Scientist: The target is the [ribosomal protein bS18]-alanine N-acetyltransferase from Dasania: MSTAPLTIRPMQLADVDAVAALNLAATAYPWSPGQFIDSLQSHDCHLLVAGEQLLGFMVLQHSCGESCLLNIAIHPDFHQRGYAHFLLSQGLQRCIGANSSQCYLEVRASNTAAIALYFKTGFEEVGLRKNYYPAVQGREHAKIMIKKLPGSAGDKT

The starting binder is a nanobody: QVQLQESGGGLVQAGGSLRLSCAASRSISSSTTLNWYRQPPGMQRELVATIFAKGRTYYADSVKGRFTISRDRARNTVYLQMNSLKPEDTGVYYCNAIDDDDGSVNVDEYWGQGTQVTVSS

In silico complex, binder last:
């Protein structure tokens, strides 16, 4: 049962339906398949896989010396194994490779598991957008979190 | 709390093999992920291999098929078997342990002091 090693690889169009299904299983607020297709054209999209098994994904945007984590999920059956921390850490290395000075994200204030992951990987809370996200009843706040990256312009200023 | 001690580095000719060991000063918890990183001369430290708490592994593309990470829970030791070594594998190799218990906003992370690997052509 100790099994195929993990691999991180680019997301492709053929993966979209499986990725969307994983996102639906992982959150009440999943992206549509169309949103993943759009991201394939403009964003840095990667999968975490073991052999043929999809374990997770991440979507990053890199622009103008900044990066943004747009979406990340691990399939619920594989939570509590260090995979989310691992995948995000690899994503942050991609941000460094893109010459980004920081990575930022927006997260629902109620998403305590994701917020804990972001603190564990070195993000800090820097702001709040009141009632930013639509929710089942009304709207929900967004927390803004930032991680400054090594090798940034701050190392020279 | 945990101290990590690497050994097994040295000078080896291209095509050769080395086995690195990293001994932990105390029992490694069931939630601990173990990593090998390397820092090539003049470059940033990069992840080489991971063994997760439940035994699944990860390898950087540059070492797949040549390197094998393993652990001996009874000896609190993680190994990196490095075969078919290339000059590009030259660098300081660091052992890293991450004890990421569920629900905490903190993770216990430990680093070894590193061991030099030099691969001559």
């Amino acid at each position: 049962m100790s099994t195929a090693p993990l691999t991180i690889r680019p997301m492709q169009l053929a993966d979209v339906d499986a990725v969307a299904a994983l996102n639906l299983a992982a959150t009440a607020y999943p992206w549509s398949p169309g949103q993943f297709i759009d991201s394939l054209q403009s964003h840095d999209c990667h999968l975490l896989v073991a052999g043929e098994q999809l374990l997770g994904f991440m979507v990053l945007q890199h622009s103008c010396g900044e990066s943004c984590l747009l979406n990340i999920a691990i399939h619920p059956d594989f939570h509590q194994r260090g995979y989310a921390h691992f995948l995000l850490s690899q994503g942050l290395q991609r941000c460094i490779g893109a010459n980004s000075s920081q990575c930022y994200l927006e997260v629902r204030a109620s998403n305590t598991a994701a917020i804990a992951l972001y603190f564990k990987t070195g993000f800090e809370e820097v702001g709040l957008r009141k009632n930013y996200y639509p929710a089942v009843q009304g709207r929900e706040h967004a927390k803004i979190m930032i991680k400054k990256l090594p090798g940034s312009a701050g190392d020279k200023t | 709390q945990v101290q990590l001690q690497e050994s097994g580095g040295g000078l080896v000719q291209a095509g050769g093999s080395l086995r690195l060991s990293c001994a932990a000063s105390r029992s490694i918890s069931s939630s601990t992920t173990l990593n090998w990183y390397r820092q090539p001369p003049g470059m940033q430290r990069e992840l080489v291999a991971t063994i997760f708490a439940k035994g699944r592994t990860y390898y950087a593309d540059s070492v797949k098929g040549r390197f094998t990470i393993s652990r001996d829970r009874a000896r609190n030791t993680v190994y990196l078997q490095m075969n078919s070594l290339k000059p590009e594998d030259t660098g300081v190799y660091y052992c890293n342990a991450i004890d990421d218990d569920d629900g905490s906003v903190n993770v216990d992370e430990y680093w070894g002091q590193g061991t030099q690997v030099t691969v001559s052509s």

With each chain numbered sequentially, rather than by an antibody scheme, where is the site?

Colleague: It spans the target's N-terminal stretch around L6, the loop at Q80 to G82, the following helix with Y83, H85 and F86, and a helix carrying K120. The binder's CDR2 lies against L6 and F86, while CDR3 reaches K120. All structures and outcomes here come from computational prediction, with nothing measured.

Scientist: The first step edits the binder's CDR3 with D102L and S104W. What happens?

Colleague: It scores far below the parent, the best design so far, which changes only when an edit ranks higher. D102 hydrogen-bonds to target Q80 and S104 makes a backbone hydrogen bond with K120. The greasier replacements may suit these polar partners poorly, but the variant has no reliable placement to inspect.

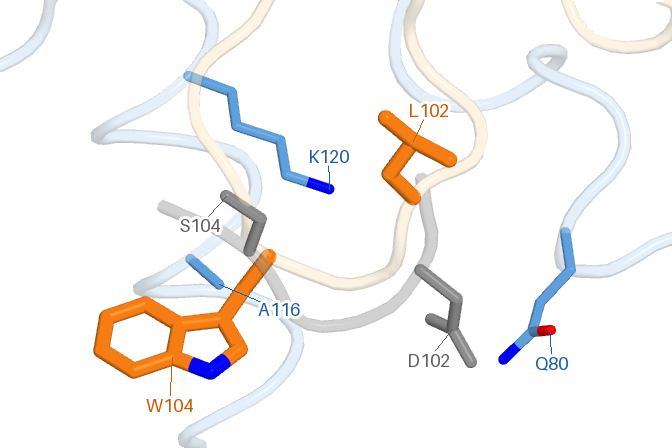
S104W and D102L near Q80, A116 and K120, with old side chains gray, new ones orange and target residues blue. Throughout, dashed lines are the polar contacts of just the one model drawn; some don't hold up in repeat predictions, and the text doesn't count them.

Scientist: What about D100W and D101N?

Colleague: A large predicted loss, with the docking uncertain. In the parent, D100 forms a salt bridge with target K120 and D101 makes a backbone hydrogen bond to it. Removing both negative charges probably weakens the attraction to that lysine.

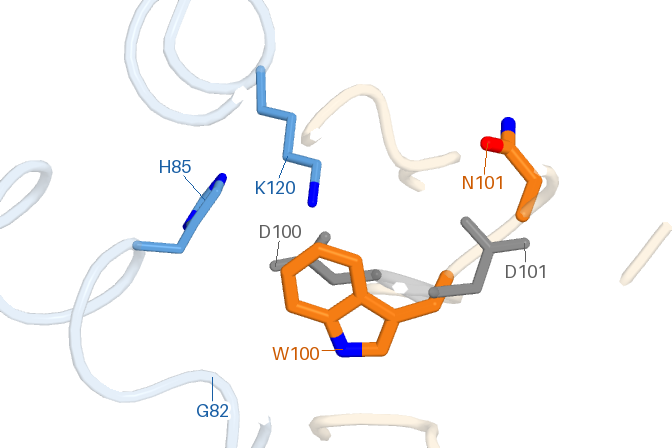
D100W and D101N with target G82, H85 and K120.

Scientist: And G55R, R56S and T57V in CDR2, with V107R in CDR3?

Colleague: They rank far lower, and no clear complex emerges. R56 covers target L6 and hydrogen-bonds to Y83 and the A4 backbone, while T57 pairs backbone to backbone with L6. Serine may be too small to cover L6, though any of the edits could be responsible.

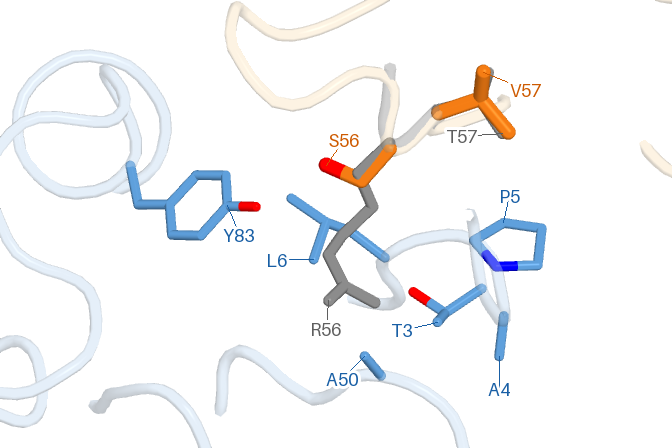
R56S and T57V with target A4, L6 and Y83.

Scientist: How do S104Y and V105Y fare?

Colleague: Far below the parent. V105 rests against target A116 and F119, with S104 beside K120. Two aromatic rings might crowd that helix, though the placement is too doubtful to confirm it.

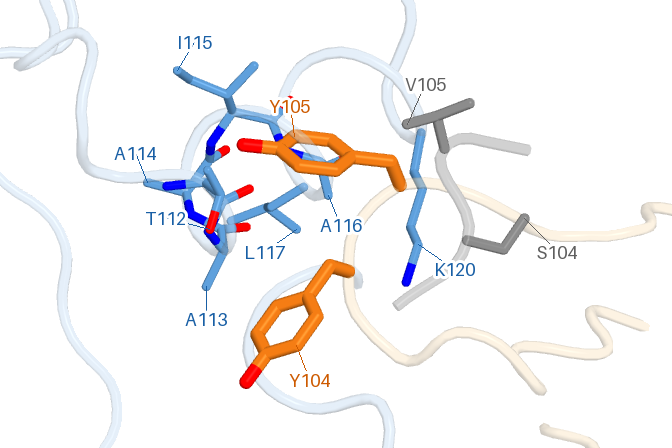
V105Y and S104Y with target A116, L117 and K120.

Scientist: Next come Y58N, Y59H, D101E and N106L.

Colleague: The predicted loss is large, and the arrangement unresolved. Y59 and N106 only graze the target, whereas Y58 lies on L6 and F86. Trading its ring for a small polar amide is a plausible cause, although D101's position beside K120 changes too.

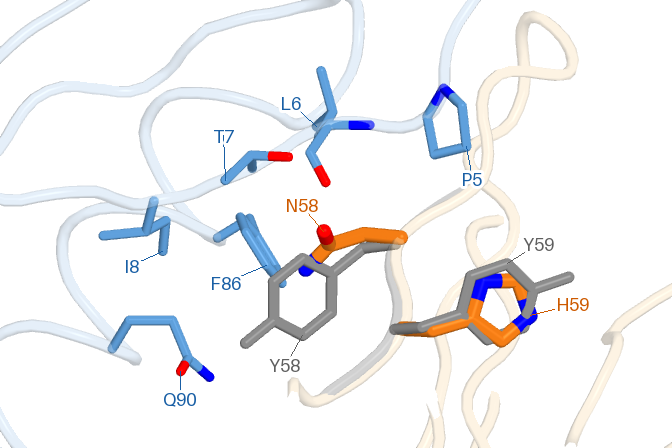
Y58N and Y59H with target P5, L6 and F86.

Scientist: What of I98E, G103Y and V107S in CDR3?

Colleague: A predicted gain, so this becomes the parent. E98 hydrogen-bonds to target H85, where isoleucine only packed. Y103 lies against H79, Q80, A113 and L117, filling space that glycine could not, and S107 still just brushes K120. The salt bridge to K120 passes from D100 to D99, D100 moves against R81, and S104 loses its hydrogen bond. No edit can take sole credit.

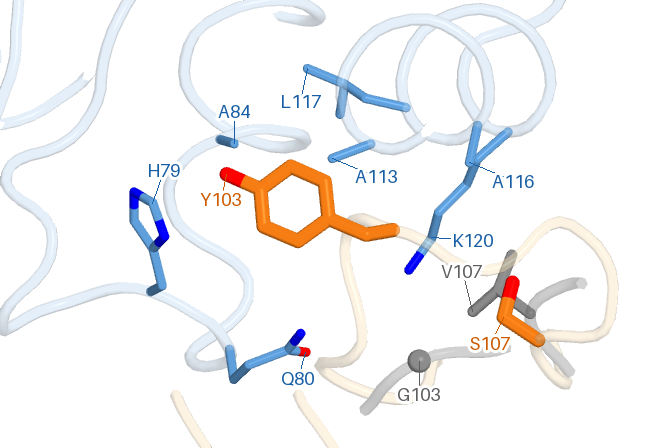
G103Y and V107S with target H79, Q80, L117 and K120.

Scientist: And V105P alone?

Colleague: It ranks higher and is kept. Proline touches target A116 and F119 as valine did, and D101 gains a hydrogen bond to Q80. Its ring restricts the backbone, which may steady CDR3 in a useful shape.

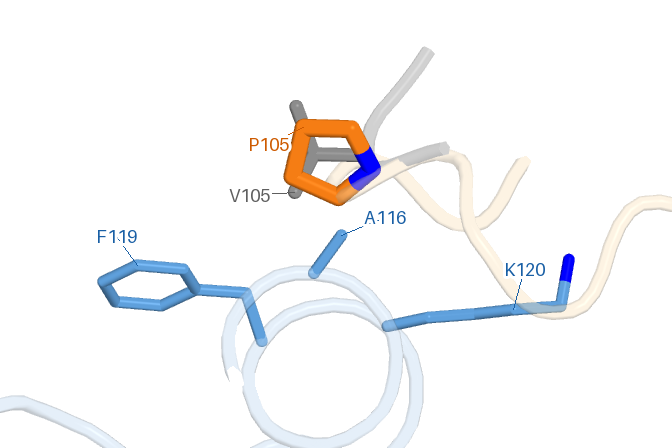
V105P with target A116, F119 and K120.

Scientist: What about T33N in CDR1 with R56I in CDR2?

Colleague: The pair scores above the parent and carries forward. N33 hydrogen-bonds to the target's R81 backbone, where threonine had no lasting contact, and D100 gains a backbone bond to R81. I56 gives up arginine's hydrogen bonds but packs against P5, L6 and Y83, so a hydrophobic side chain appears sufficient there.

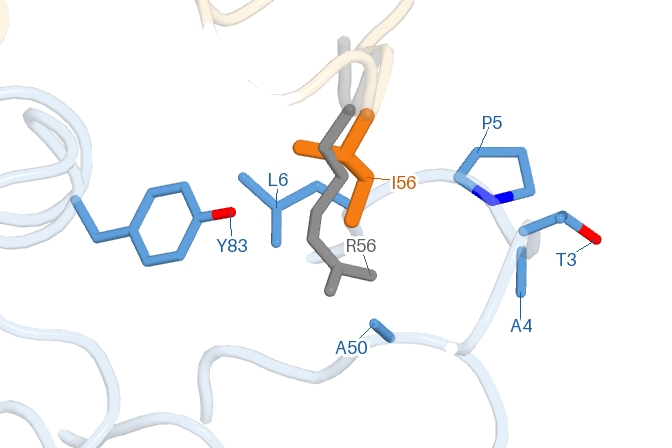
R56I with target P5, L6 and Y83.

Scientist: Now N33F, T57Q, Y58N and S107G?

Colleague: They rank far lower, without a dependable structure. Phenylalanine cannot offer N33's side-chain hydrogen bond, and Y58 again loses its ring, which in this parent also hydrogen-bonds to target Q90. Glycine leaves nothing to rest on K120. The causes can't be separated.

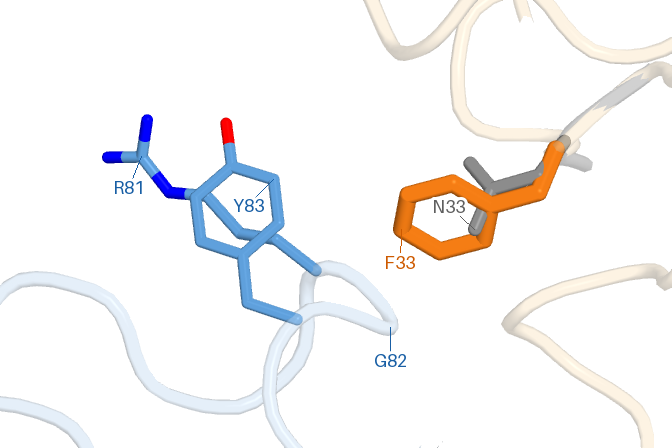
N33F with target R81, G82 and Y83.

Scientist: How about F52P, K54R, Y58F and D99S?

Colleague: A large predicted loss, with no settled fit. Proline removes the CDR2 ring covering target L6, Y83 and F86. F58 lacks the hydroxyl for Q90, S99 lacks the charge for K120, and R54 keeps a positive charge beside R81. Each could contribute.

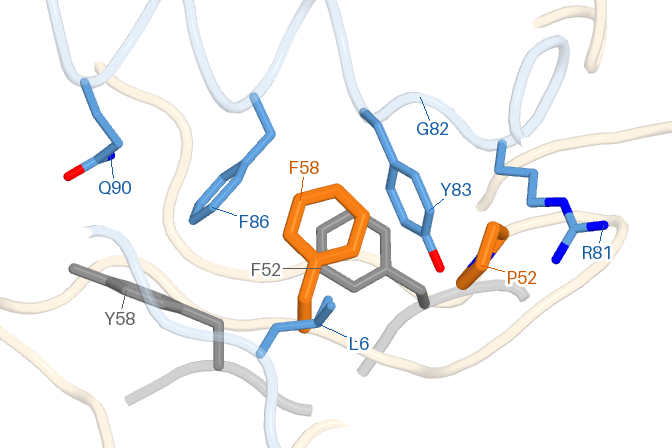
Y58F and F52P with target L6, Y83, F86 and Q90.

Scientist: And S31N in CDR1 with K54D in CDR2?

Colleague: That ranks higher, giving a new parent. K54 sat against target R81, like charge beside like, whereas D54 forms a salt bridge with it and hydrogen-bonds to Y83. Meanwhile I56 leaves P5 and P105 leaves F119. Residue 31 makes no regular contact either way, so the charge reversal is the likelier cause, though it isn't isolated.

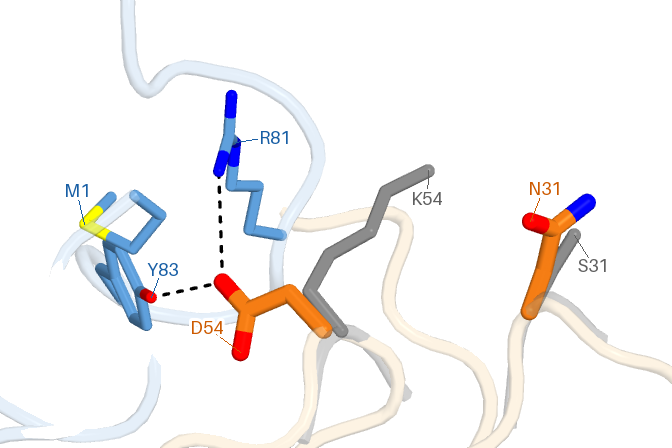
K54D and S31N with target M1, R81 and Y83.

Scientist: What do N33R, F52V, I56K and S107P do?

Colleague: They score far below the parent, and the binder's position is unclear. R33 would bring positive charge near target R81, V52 shrinks the cover over L6 and F86, and P107 cannot keep serine's hydrogen bond to K120. K56 replaces an isoleucine touching M1 and L6, though arginine was accommodated there earlier.

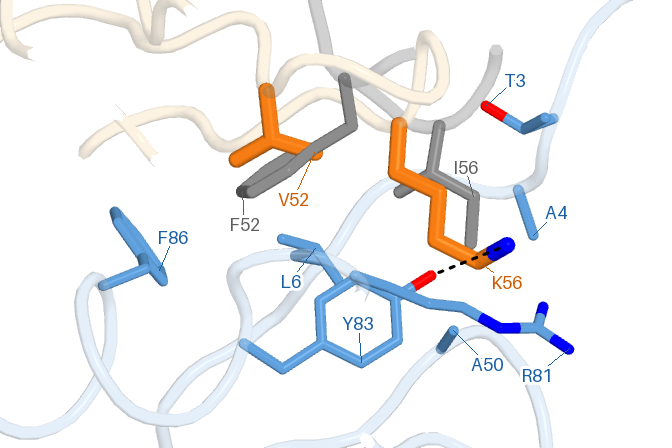
I56K and F52V with target L6, Y83 and F86.

Scientist: What about T57I and Y58I?

Colleague: The predicted loss is large. I57 keeps the backbone pairing with target L6, and I58 touches L6, T7 and F86, but the Q90 hydrogen bond is gone. Hydrophobic contact alone may not replace tyrosine's flat ring and hydroxyl, although T57I could also matter.

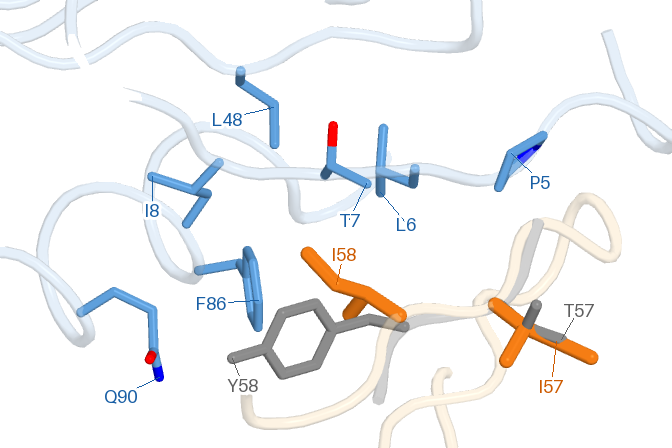
Y58I and T57I with target L6, T7, F86 and Q90.

Scientist: And F52R with Y58N?

Colleague: They rank far lower, with no trustworthy docking. Both rings over target L6 and F86 give way to polar groups, which probably match that hydrophobic patch badly.

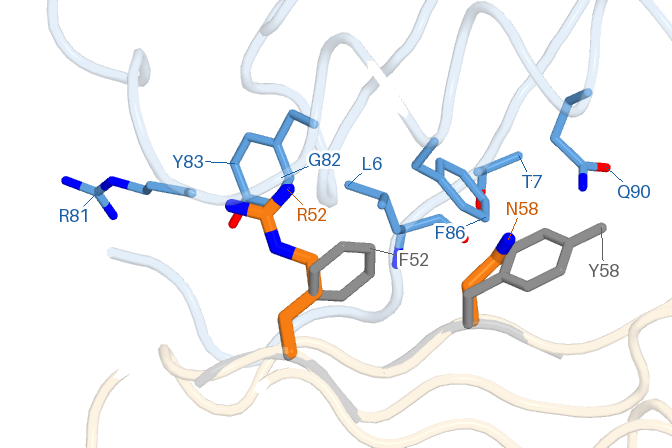
F52R and Y58N with target L6, Y83 and F86.

Scientist: How do L34M, A53S, N106D and D108P fare?

Colleague: A predicted gain, and all are retained. None of these positions, spread over the three CDRs, holds a contact with the target before or after. Elsewhere P105 settles against F119 and K120, while D99 loses its backbone bond to K120 and Y103 leaves H79. The contacts don't clearly explain the gain.

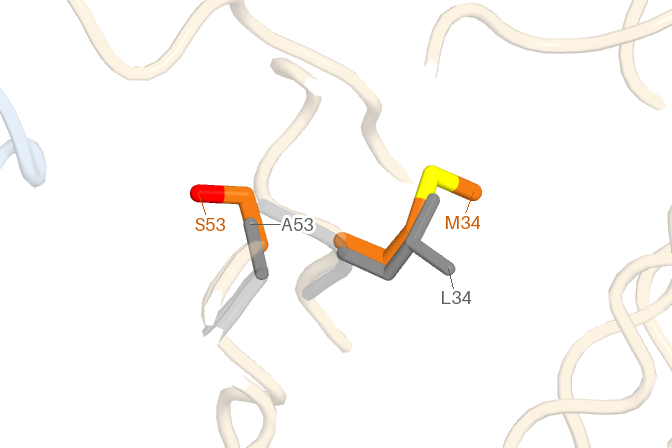
L34M and A53S, with no target residue close enough to draw.

Scientist: What about N33Y and F52Y?

Colleague: They score far below the parent, and the complex is poorly defined. Y33 may be too bulky where asparagine meets the target's R81 backbone, or Y52's hydroxyl may fit badly among L6, Y83 and F86.

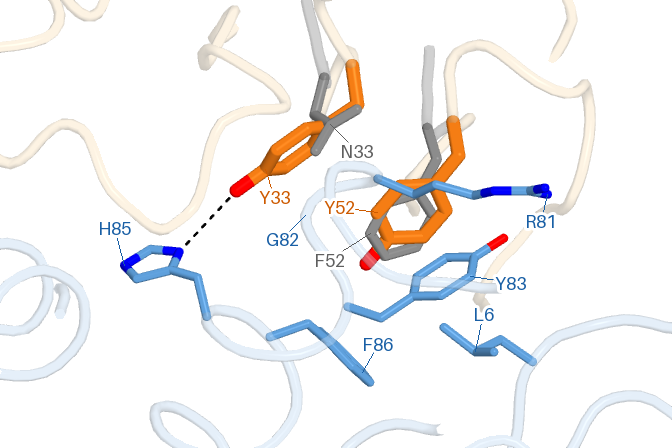
F52Y and N33Y with target L6, R81, Y83 and F86.

Scientist: And F52Y, D54L, Y58F and D101G?

Colleague: A large predicted loss, with the placement in doubt. Leucine cannot reproduce D54's bonds to target R81 and Y83, F58 cannot hydrogen-bond to Q90, and glycine may loosen CDR3 near K120. Again F52Y's own effect is hidden.

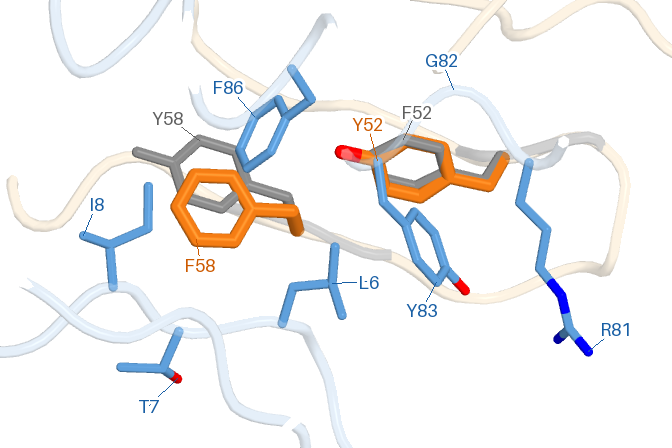
F52Y and Y58F with target L6, Y83 and F86.

Scientist: What does D102V do?

Colleague: It ranks far lower. In this parent, D102 hydrogen-bonds to the backbone of target G82, A84 and H85, at the start of a helix, where free backbone NH groups typically welcome a carboxylate. Valine cannot accept those bonds and touches L117 instead. D99's salt bridge, D100's backbone bond to R81 and Y103's contact with L117 also disappear, suggesting that D102 anchors the loop.

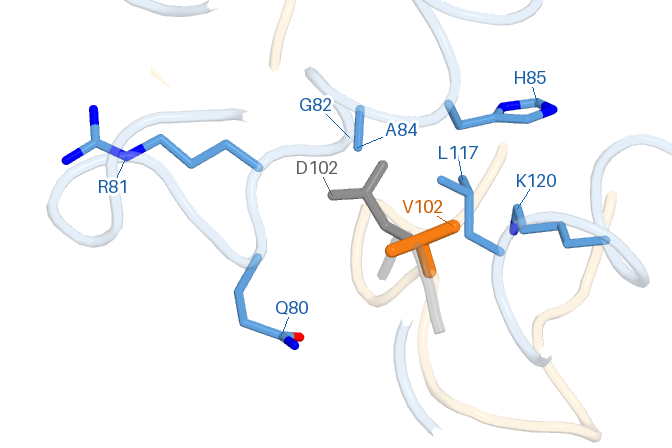
D102V with target G82, A84, H85 and L117.

Scientist: Which design ranks highest overall?

Colleague: The one combining I98E, G103Y, V107S, V105P, T33N, R56I, S31N, K54D, L34M, A53S, N106D and D108P. It scores far above the start, with a confidently predicted interface: QVQLQESGGGLVQAGGSLRLSCAASRSISSNTNMNWYRQPPGMQRELVATIFSDGITYYADSVKGRFTISRDRARNTVYLQMNSLKPEDTGVYYCNAEDDDDYSPDSPEYWGQGTQVTVSS

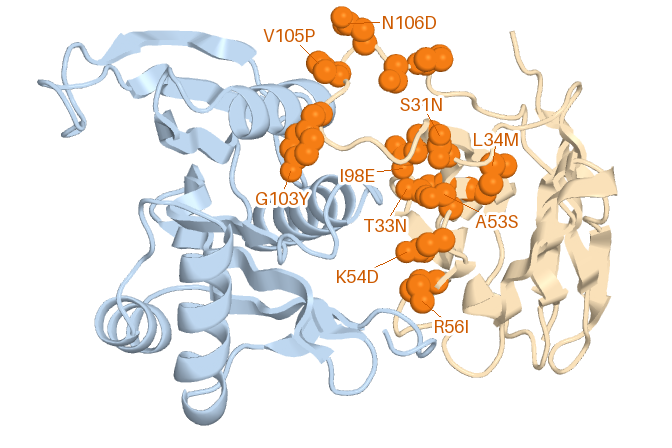
The final complex, target pale blue and binder pale orange, with side chains that differ from the start as orange spheres.

Scientist: So what does this target want from a binder?

Colleague: The predictions favor hydrophobic cover over target L6, Y83 and F86, supplied by binder F52, I56, Y58 and framework L47, with Y58 reaching Q90 and T57 pairing with the L6 backbone. They favor acidic side chains along the polar surface: D54 at R81, E98 at H85, D99 at K120 and D102 at the helix start. Around these, N33 meets the R81 backbone, Y103 lies against A113 and L117, and P105 rests on F119.

The clearest single-edit evidence supports proline at 105 and keeping aspartate at 102 rather than a hydrophobic residue. Grouped edits also argue against replacing F52 or Y58, putting bulky residues at 33 or 104, and placing positive charge beside the target's R81.